The target is toxin RelE2 from Caulobacterales.

Target sequence: MAQVVWTWRALADLTAIRDYIGQFSPLAAQRMALRLKTAADSLAEYPERGRLATATLRELVVVPPYVIRYYVADGLVHIVRIRHAARL

Starting nanobody sequence, numbered sequentially along the chain: EVQVVESGGGLVQPGGSLRLSCAASGFTSSSIDFSMAWYRQAPGNQHERVAIIYFNGYISYPDSVKGRFTISRDNAKNTGYLQMNSLKSEDTAVYYCARTVLDDDVDELEMYWGQGTQVTVSS

Folding the sequences together gives this model.
């Protein structure tokens, strides 16, 4: 199994999503944050299952409307961004 | 643009030590200093990565240098180091520092290389 590590930018993205949704529903914000974290951390198994998003990054698209962008090297999965799909 | 400059190469006898430095500049607010790696190339050979350190502190070495080389960095100075101990004639090469930068604007990793510094291990 690979080790999943988060950049500060990816953690900031998660926090911003939680804060935005939390203005409307604190419970929905908690659920979305958990779904995103769980999906990203699941990349410890089969880390190359995400599609290529750029020349160097893959993305996992299982938590609409968000995509999780990541990089795999040296037994690590680096979670680098969480983007809203409409902003891509 | 990101610029990378190595220093610290030279001539040493077998068993000696050298410390290489890798200074970087030109980072923007949209770029993340993702990793620093050292590569070497001897005449007639392909590039070999001899050390890498990632933003989170994870470090990797190939078996050929493990236990003899130590990579480190000083984030306050955007500078990293390769301490090379117990040097062998086989370590003779041009050593290159490479900085990999995550560009937030386009979600890409980009690699920037220095010009190289010669290390010669000779009796």
């Amino acid at each position: 199994m690979a080790q999943v590590v988060w950049t500060w930018r990816a953690l900031a993205d998660l926090t911003a999503i939680r804060d935005y949704i939390g203005q409307f529903s604190p419970l929905a914000a908690q659920r979305m944050a958990l779904r995103l974290k769980t999906a990203a951390d699941s990349l410890a198994e089969y880390p190359e299952r995400g599609r290529l998003a750029t020349a160097t990054l893959r993305e996992l698209v299982v938590v609409p409307p968000y995509v999780i962008r990541y990089y795999v090297a040296d037994g690590l999965v680096h979670i680098v961004r969480i983007r809203h799909a409409a902003r891509l | 643009e990101v610029q990378v400059v190595e220093s610290g190469g030279g001539l040493v006898q077998p068993g000696g030590s050298l410390r290489l430095s890798c200074a970087a500049s030109g980072f923007t607010s949209s770029s993340i200093d993702f990793s620093m790696a050292w590569y070497r190339q001897a005449p007639g050979n392909q590039h070999e990565r001899v050390a890498i350190i990632y933003f989170n502190g994870y470090i990797s070495y190939p078996d050929s240098v493990k236990g003899r080389f130590t990579i480190s960095r000083d984030n306050a100075k955007n500078t990293g180091y390769l301490q090379m101990n117990s040097l062998k004639s086989e370590d003779t090469a041009v050593y290159y520092c490479a900085r990999t930068v995550l560009d937030d604007d386009v979600d890409e990793l980009e690699m920037y290389w220095g010009q190289g510094t010669q290390v010669t291990v000779s009796s």

All structures and outcomes here are computed predictions that no measurement has verified.

## Variant 1: Asp107Gln

According to the prediction, the Asp107Gln variant binds the target worse than the baseline, which is the starting design. In the binder's CDR3, Asp107 forms salt bridges with target Arg69 and Arg83. Glutamine has no reliable modelled position, but losing the negative charge is a likely cause.

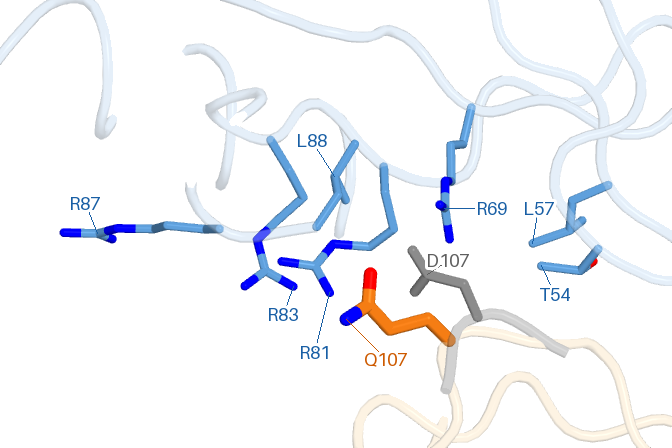
Asp107Gln near target Arg69 and Arg83, with the old side chain in gray, the new one in orange and target residues in blue. These views use one predicted model apiece and draw its polar contacts as dashes; the text follows the consensus of the predictions, so the two can differ.

## Variant 2: Glu108Asp

The Glu108Asp variant shows essentially unchanged predicted binding. Glu108, in CDR3, hydrogen bonds to target Thr56 and to the loop backbone at Ala55 and Thr56. The shorter aspartate bonds to Thr54 and Thr56, while binder Asp107 and Leu109 lose their backbone hydrogen bonds to this loop. Binder Ile32 gains contact with target Trp8, so gains may offset losses. Glu108 stays.

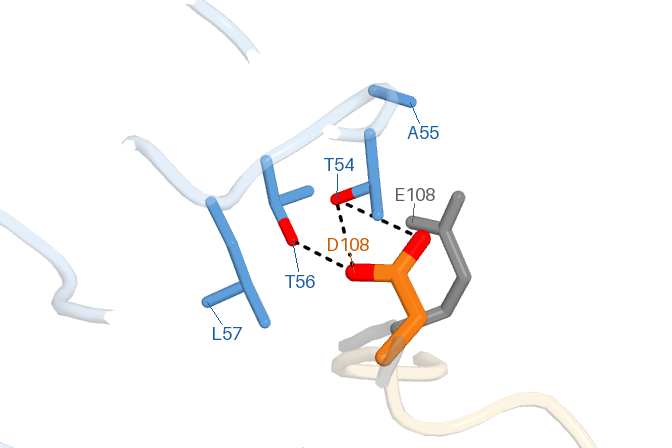
Glu108Asp beside target Thr54, Ala55 and Thr56.

## Variant 3: Glu108Tyr

The Glu108Tyr variant's predicted affinity sinks far below the baseline. The model cannot place the tyrosine with confidence. A bulky, neutral ring is probably a poor substitute for a carboxylate that accepts hydrogen bonds from the target's Ala55 and Thr56.

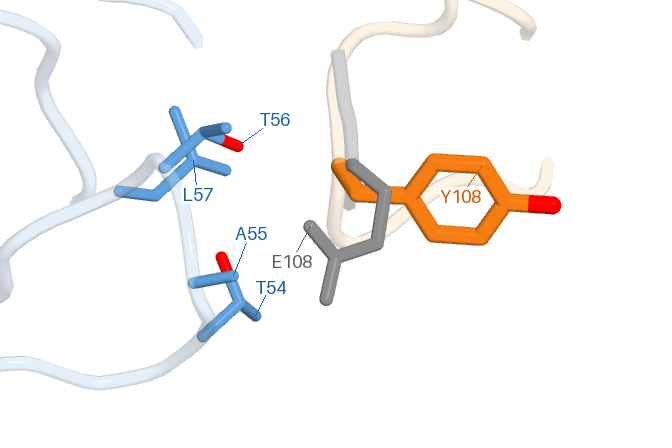
Glu108Tyr with target residues Thr54 through Leu57.

## Variant 4: Phe34Tyr

In the model, Phe34Tyr looks like a large step backward. Phe34, in CDR1, rests against target Tyr71 and His78, both on strands. Tyrosine adds only a hydroxyl, and although its placement is uncertain, the result suggests little tolerance for extra length or polarity here.

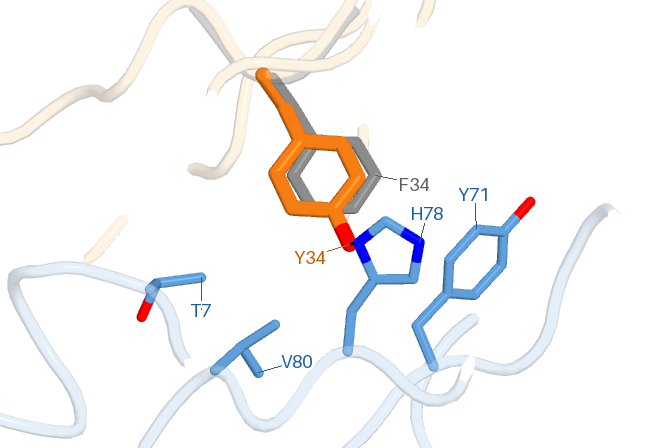
Phe34Tyr among target Tyr71, His78 and Val80.

## Variant 5: Tyr58Arg

The Tyr58Arg variant is predicted to bind worse than the baseline. The CDR2 tyrosine lies against target Leu76, and no dependable arrangement emerges for arginine. A flexible, charged side chain probably covers that hydrophobic residue less well than a ring does.

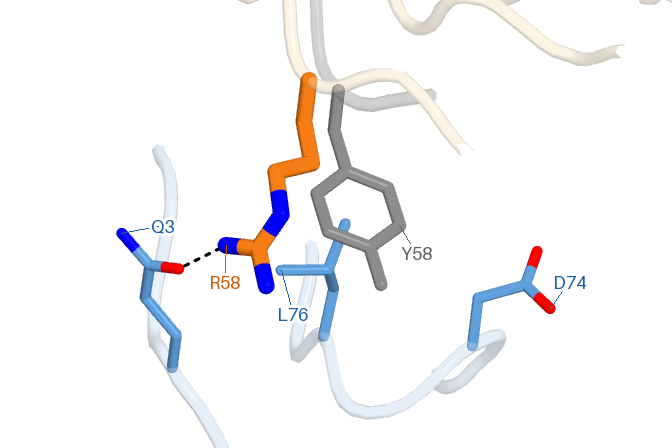
Tyr58Arg near target Asp74 and Leu76.

## Variant 6: Leu102Ile

The Leu102Ile variant shows sharply reduced binding in the prediction. Leu102, in CDR3, makes a hydrophobic contact with target Val80, while isoleucine's contacts are unresolved. The two residues are equal in size and both nonpolar, so shape is the likely issue: isoleucine branches closer to the backbone.

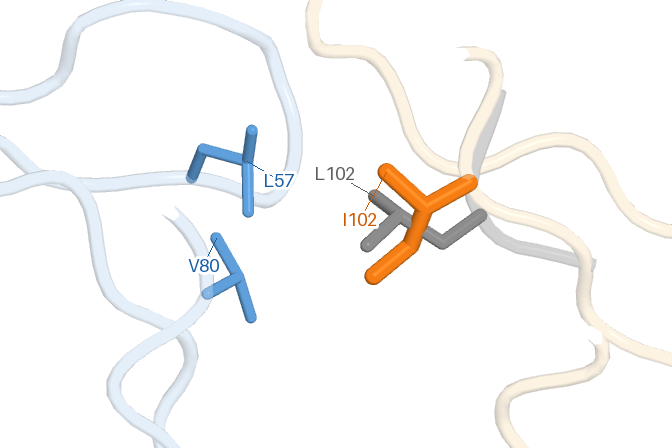
Leu102Ile with target Leu57 and Val80.

## Variant 7: Tyr54Ser

The Tyr54Ser variant's computed affinity falls far below the baseline. Tyr54, in CDR2, hydrogen bonds to target Asp74 and fits against Asp74, Leu76 and His78. Serine has no trustworthy modelled position. It keeps a hydroxyl, but presumably lacks both the reach and the packing surface of the ring.

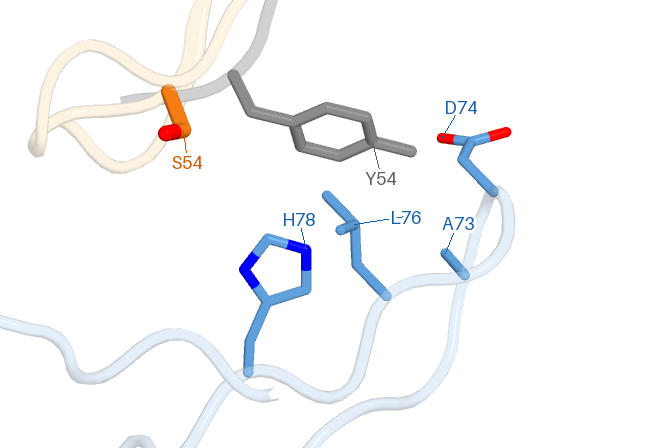
Tyr54Ser beside target Asp74, Leu76 and His78.

## Variant 8: Asp107Trp

The Asp107Trp mutant looks like a major setback in the model. Besides pairing with target Arg69 and Arg83, the CDR3 aspartate sits against Leu57. Tryptophan's placement is unclear, but it removes the charge, as glutamine does, and its bulk may explain the heavier penalty.

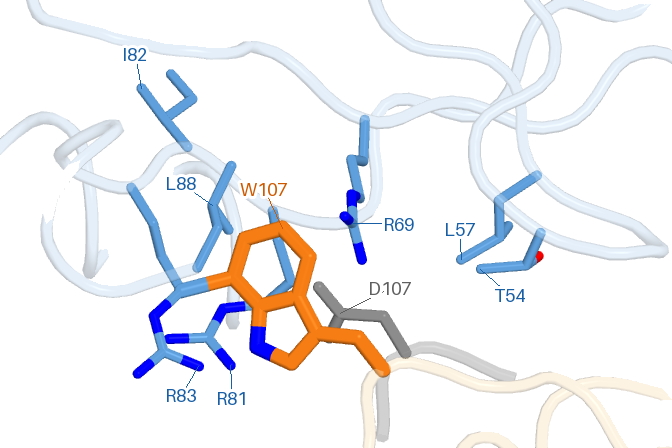
Asp107Trp among target Leu57, Arg69 and Arg83.

## Variant 9: Asp104Arg

According to the prediction, the Asp104Arg variant binds far worse than the baseline. Asp104, in CDR3, forms salt bridges with target Arg9, on a helix, and Arg81, on a strand. The model offers no firm geometry for the replacement, but reversing the charge probably turns attraction into repulsion.

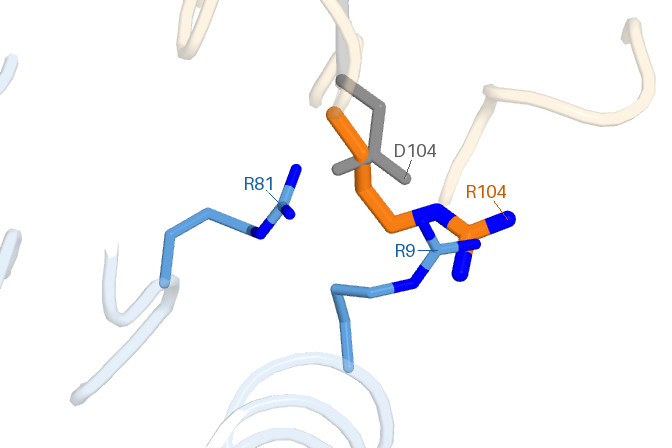
Asp104Arg, laid onto the earlier design's pose, with target Arg9 and Arg81.

## Variant 10: Tyr54Thr

The Tyr54Thr variant shows greatly reduced predicted binding. Threonine, like serine, cannot be placed reliably at this CDR2 position. Its extra methyl group seems no substitute for a ring that spans target Leu76 and His78 and carries a hydroxyl out to Asp74.

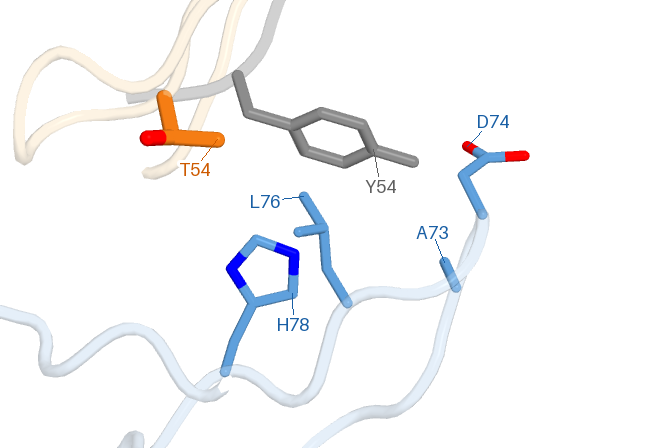
Tyr54Thr near target Asp74, Leu76 and His78.

## Variant 11: Leu102Gln

The Leu102Gln variant's affinity is expected to drop far below the baseline. A polar amide, whose contacts remain uncertain, replaces the CDR3 side chain that meets target Val80. Together with the isoleucine result, this suggests that both leucine's shape and its nonpolar character matter.

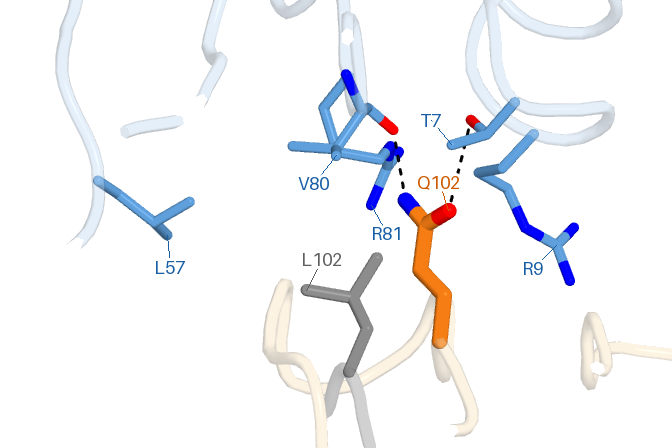
Leu102Gln with target Leu57, Val80 and Arg81.

## Variant 12: Phe34Leu

In the model, Phe34Leu looks like an improvement. The smaller CDR1 residue keeps the contact with target Tyr71 and gives up His78. Elsewhere, binder Asn56 meets target Val5 and binder Asp104 gains a salt bridge to target Arg83, while binder Asp107 stops packing against target Arg69. Less bulk may let the surrounding loops settle more favorably. Leu34 is carried into the new baseline.

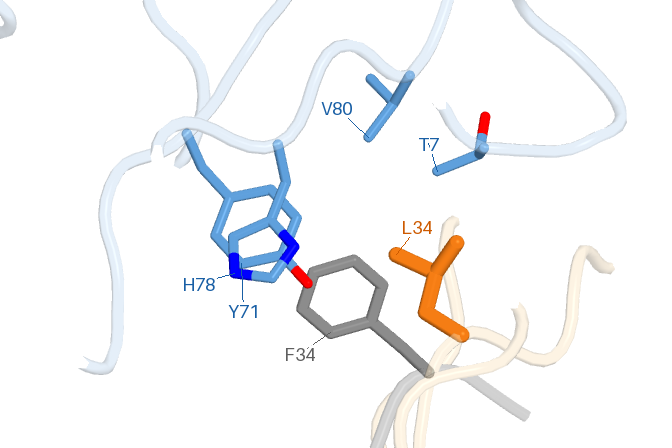
Phe34Leu beside target Tyr71 and His78.

## Variant 13: Leu34Trp

The Leu34Trp variant is predicted to bind far worse than the new baseline. Leucine fits against target Tyr71, whereas tryptophan finds no convincing position. Leucine ranks above phenylalanine, and both larger rings fare badly, which points to limited room at this CDR1 site.

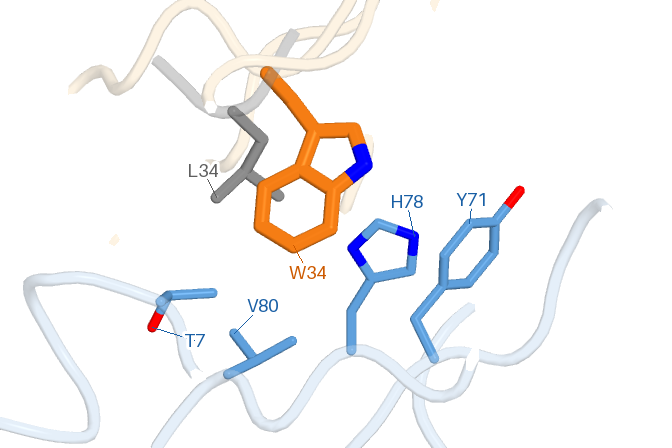
Leu34Trp among target Tyr71, His78 and Val80.

## Variant 14: Ile52Tyr

The Ile52Tyr variant shows much weaker modelled binding. Ile52, in CDR2, only grazes target Asp74, and the tyrosine's position is unresolved, so the contacts do not explain the loss. One possibility is that the ring crowds neighboring interface residues.

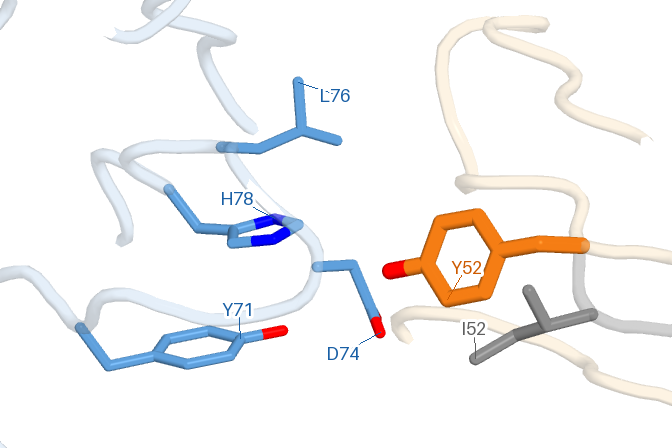
Ile52Tyr near target Tyr71, Asp74 and His78.

## Variant 15: Glu108Asp

With Leu34 now in place, the Glu108Asp variant's predicted affinity sinks far below the baseline. The CDR3 glutamate still bonds to the target backbone at Ala55 and Thr56, but this time aspartate has no reliable arrangement. The same mutation is neutral alongside Phe34, and the contacts do not explain the difference. Tolerance for the shorter acid apparently depends on the rest of the binder.

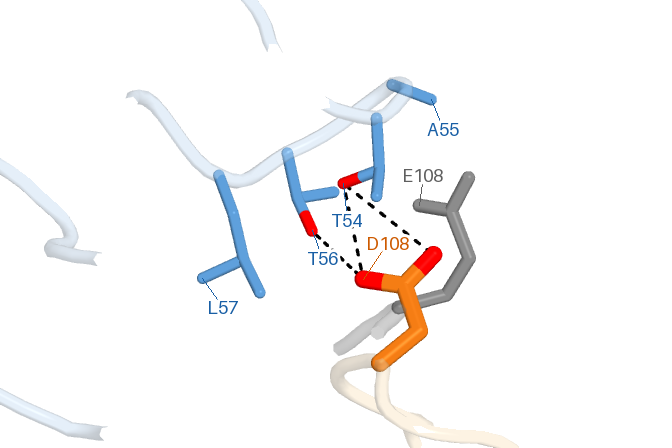
Glu108Asp with target Thr54, Ala55 and Thr56.

## Variant 16: Ile32Asp

The Ile32Asp mutant looks like a step forward in the prediction. Ile32, in CDR1, leans on target Arg9, while aspartate only brushes Thr7 and Arg9. Binder Phe55 picks up packing against target Trp6 and Thr7, and binder Asp104 loses its salt bridge to target Arg83. These contacts do not clearly account for the gain, though an acid near Arg9 plausibly adds electrostatic attraction. Asp32 joins Leu34 in the baseline.

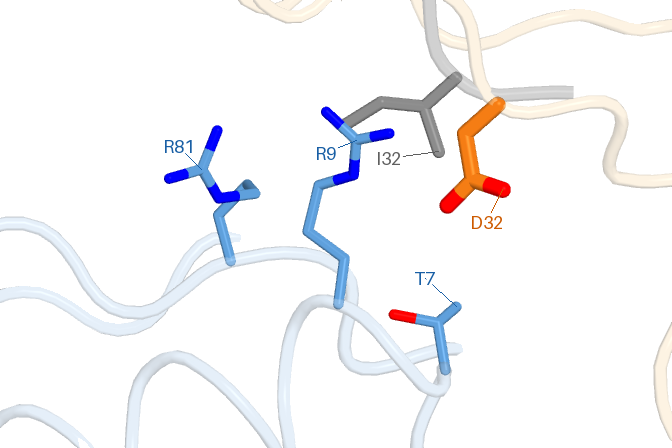
Ile32Asp beside target Thr7, Arg9 and Arg81.

## Variant 17: Phe55Tyr

According to the prediction, the Phe55Tyr variant binds better than the baseline. Phe55, in CDR2, lies against target Trp6 and Thr7. Tyrosine keeps Thr7, trades Trp6 for His78 and hydrogen bonds to that histidine. The added hydroxyl probably helps because it finds a polar partner while the ring stays packed. Tyr55 is carried forward.

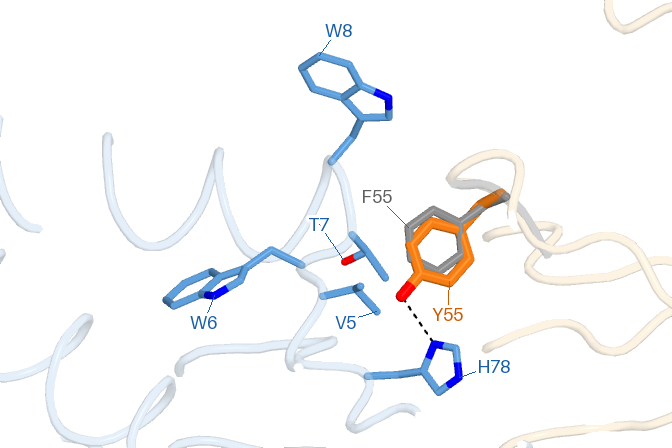
Phe55Tyr with target Trp6, Thr7 and His78.

## Variant 18: Asn56Gly

The Asn56Gly variant shows reduced predicted binding. Asn56, in CDR2, makes only glancing contact with target Val5, and glycine makes no lasting contact. Neighboring binder Tyr55, however, loses both its packing and its hydrogen bond with target His78. Glycine may loosen the loop that positions the tyrosine, and Asn56 stays.

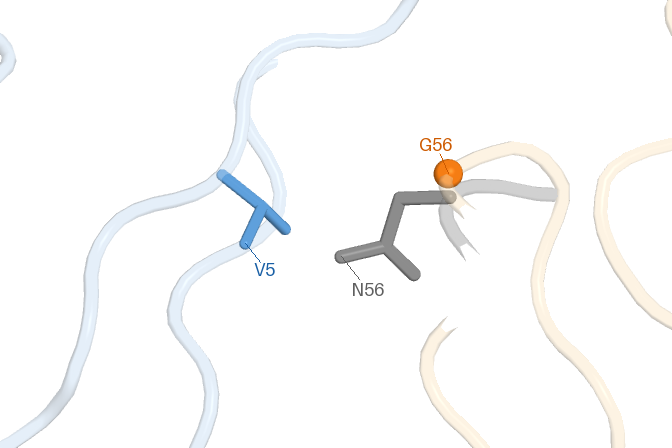
Asn56Gly near target Val5.

## Variant 19: Leu109Phe

The Leu109Phe variant's computed affinity falls far below the baseline. Leu109, in CDR3, nestles against target Thr56, Leu57 and Tyr71, and its backbone hydrogen bonds to Thr56. Phenylalanine cannot be located with confidence, but its larger, rigid ring probably fits this space poorly.

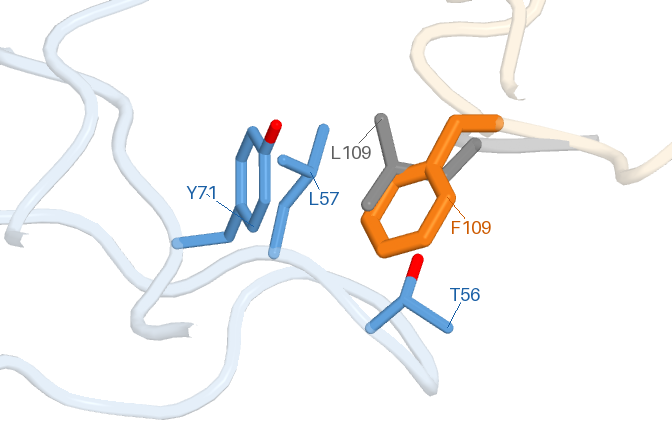
Leu109Phe among target Thr56, Leu57 and Tyr71.

## The resulting design

The best design overall is variant 17, which combines Ile32Asp, Phe34Leu and Phe55Tyr and is predicted to bind far better than the start.

Final sequence: EVQVVESGGGLVQPGGSLRLSCAASGFTSSSDDLSMAWYRQAPGNQHERVAIIYYNGYISYPDSVKGRFTISRDNAKNTGYLQMNSLKSEDTAVYYCARTVLDDDVDELEMYWGQGTQVTVSS

Its interface is modelled with confidence. In this structure, binder Asp32 forms a salt bridge with target Arg9, which supports the electrostatic reading of that mutation, although the contact is only faint in variant 16. The backbone of binder Ser29 also hydrogen bonds to Arg9.

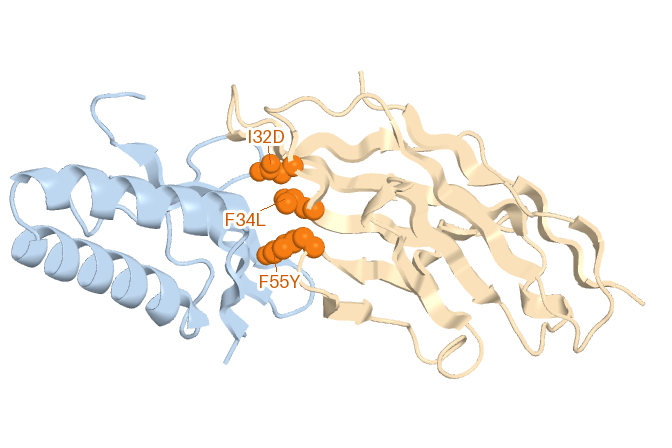
The whole final complex, with the target in pale blue, the binder in pale orange and the side chains that differ from the start as orange spheres.

## What the target wants from a binder

The predictions favor acidic side chains facing the target's arginines: binder Asp32 at Arg9, Asp104 at Arg9 and Arg81, and Asp107 at Arg69 and Arg83. Binder Glu108 holds the target loop from Thr54 to Thr56, and is a safer choice than aspartate, whose effect depends on the background. Binder framework residue Arg49 pairs with target Asp74, though no variant tests it.

Against the target's strands, the predictions favor leucine at binder positions 34, 102 and 109, together covering target Leu57, Tyr71 and Val80. In CDR2 they favor tyrosines, with binder Tyr54 bonding to target Asp74, Tyr55 bonding to His78 and Tyr58 covering Leu76. Binder Asn56 seems to support this arrangement indirectly.

The binder changes to avoid, on these predictions, are removing or reversing the CDR3 negative charges, placing aromatic rings at 34, 52 or 109, shrinking Tyr54, and introducing glycine at 56 or arginine at 58. Position 102 appears to need a nonpolar side chain of leucine's particular shape, since even isoleucine fares badly there.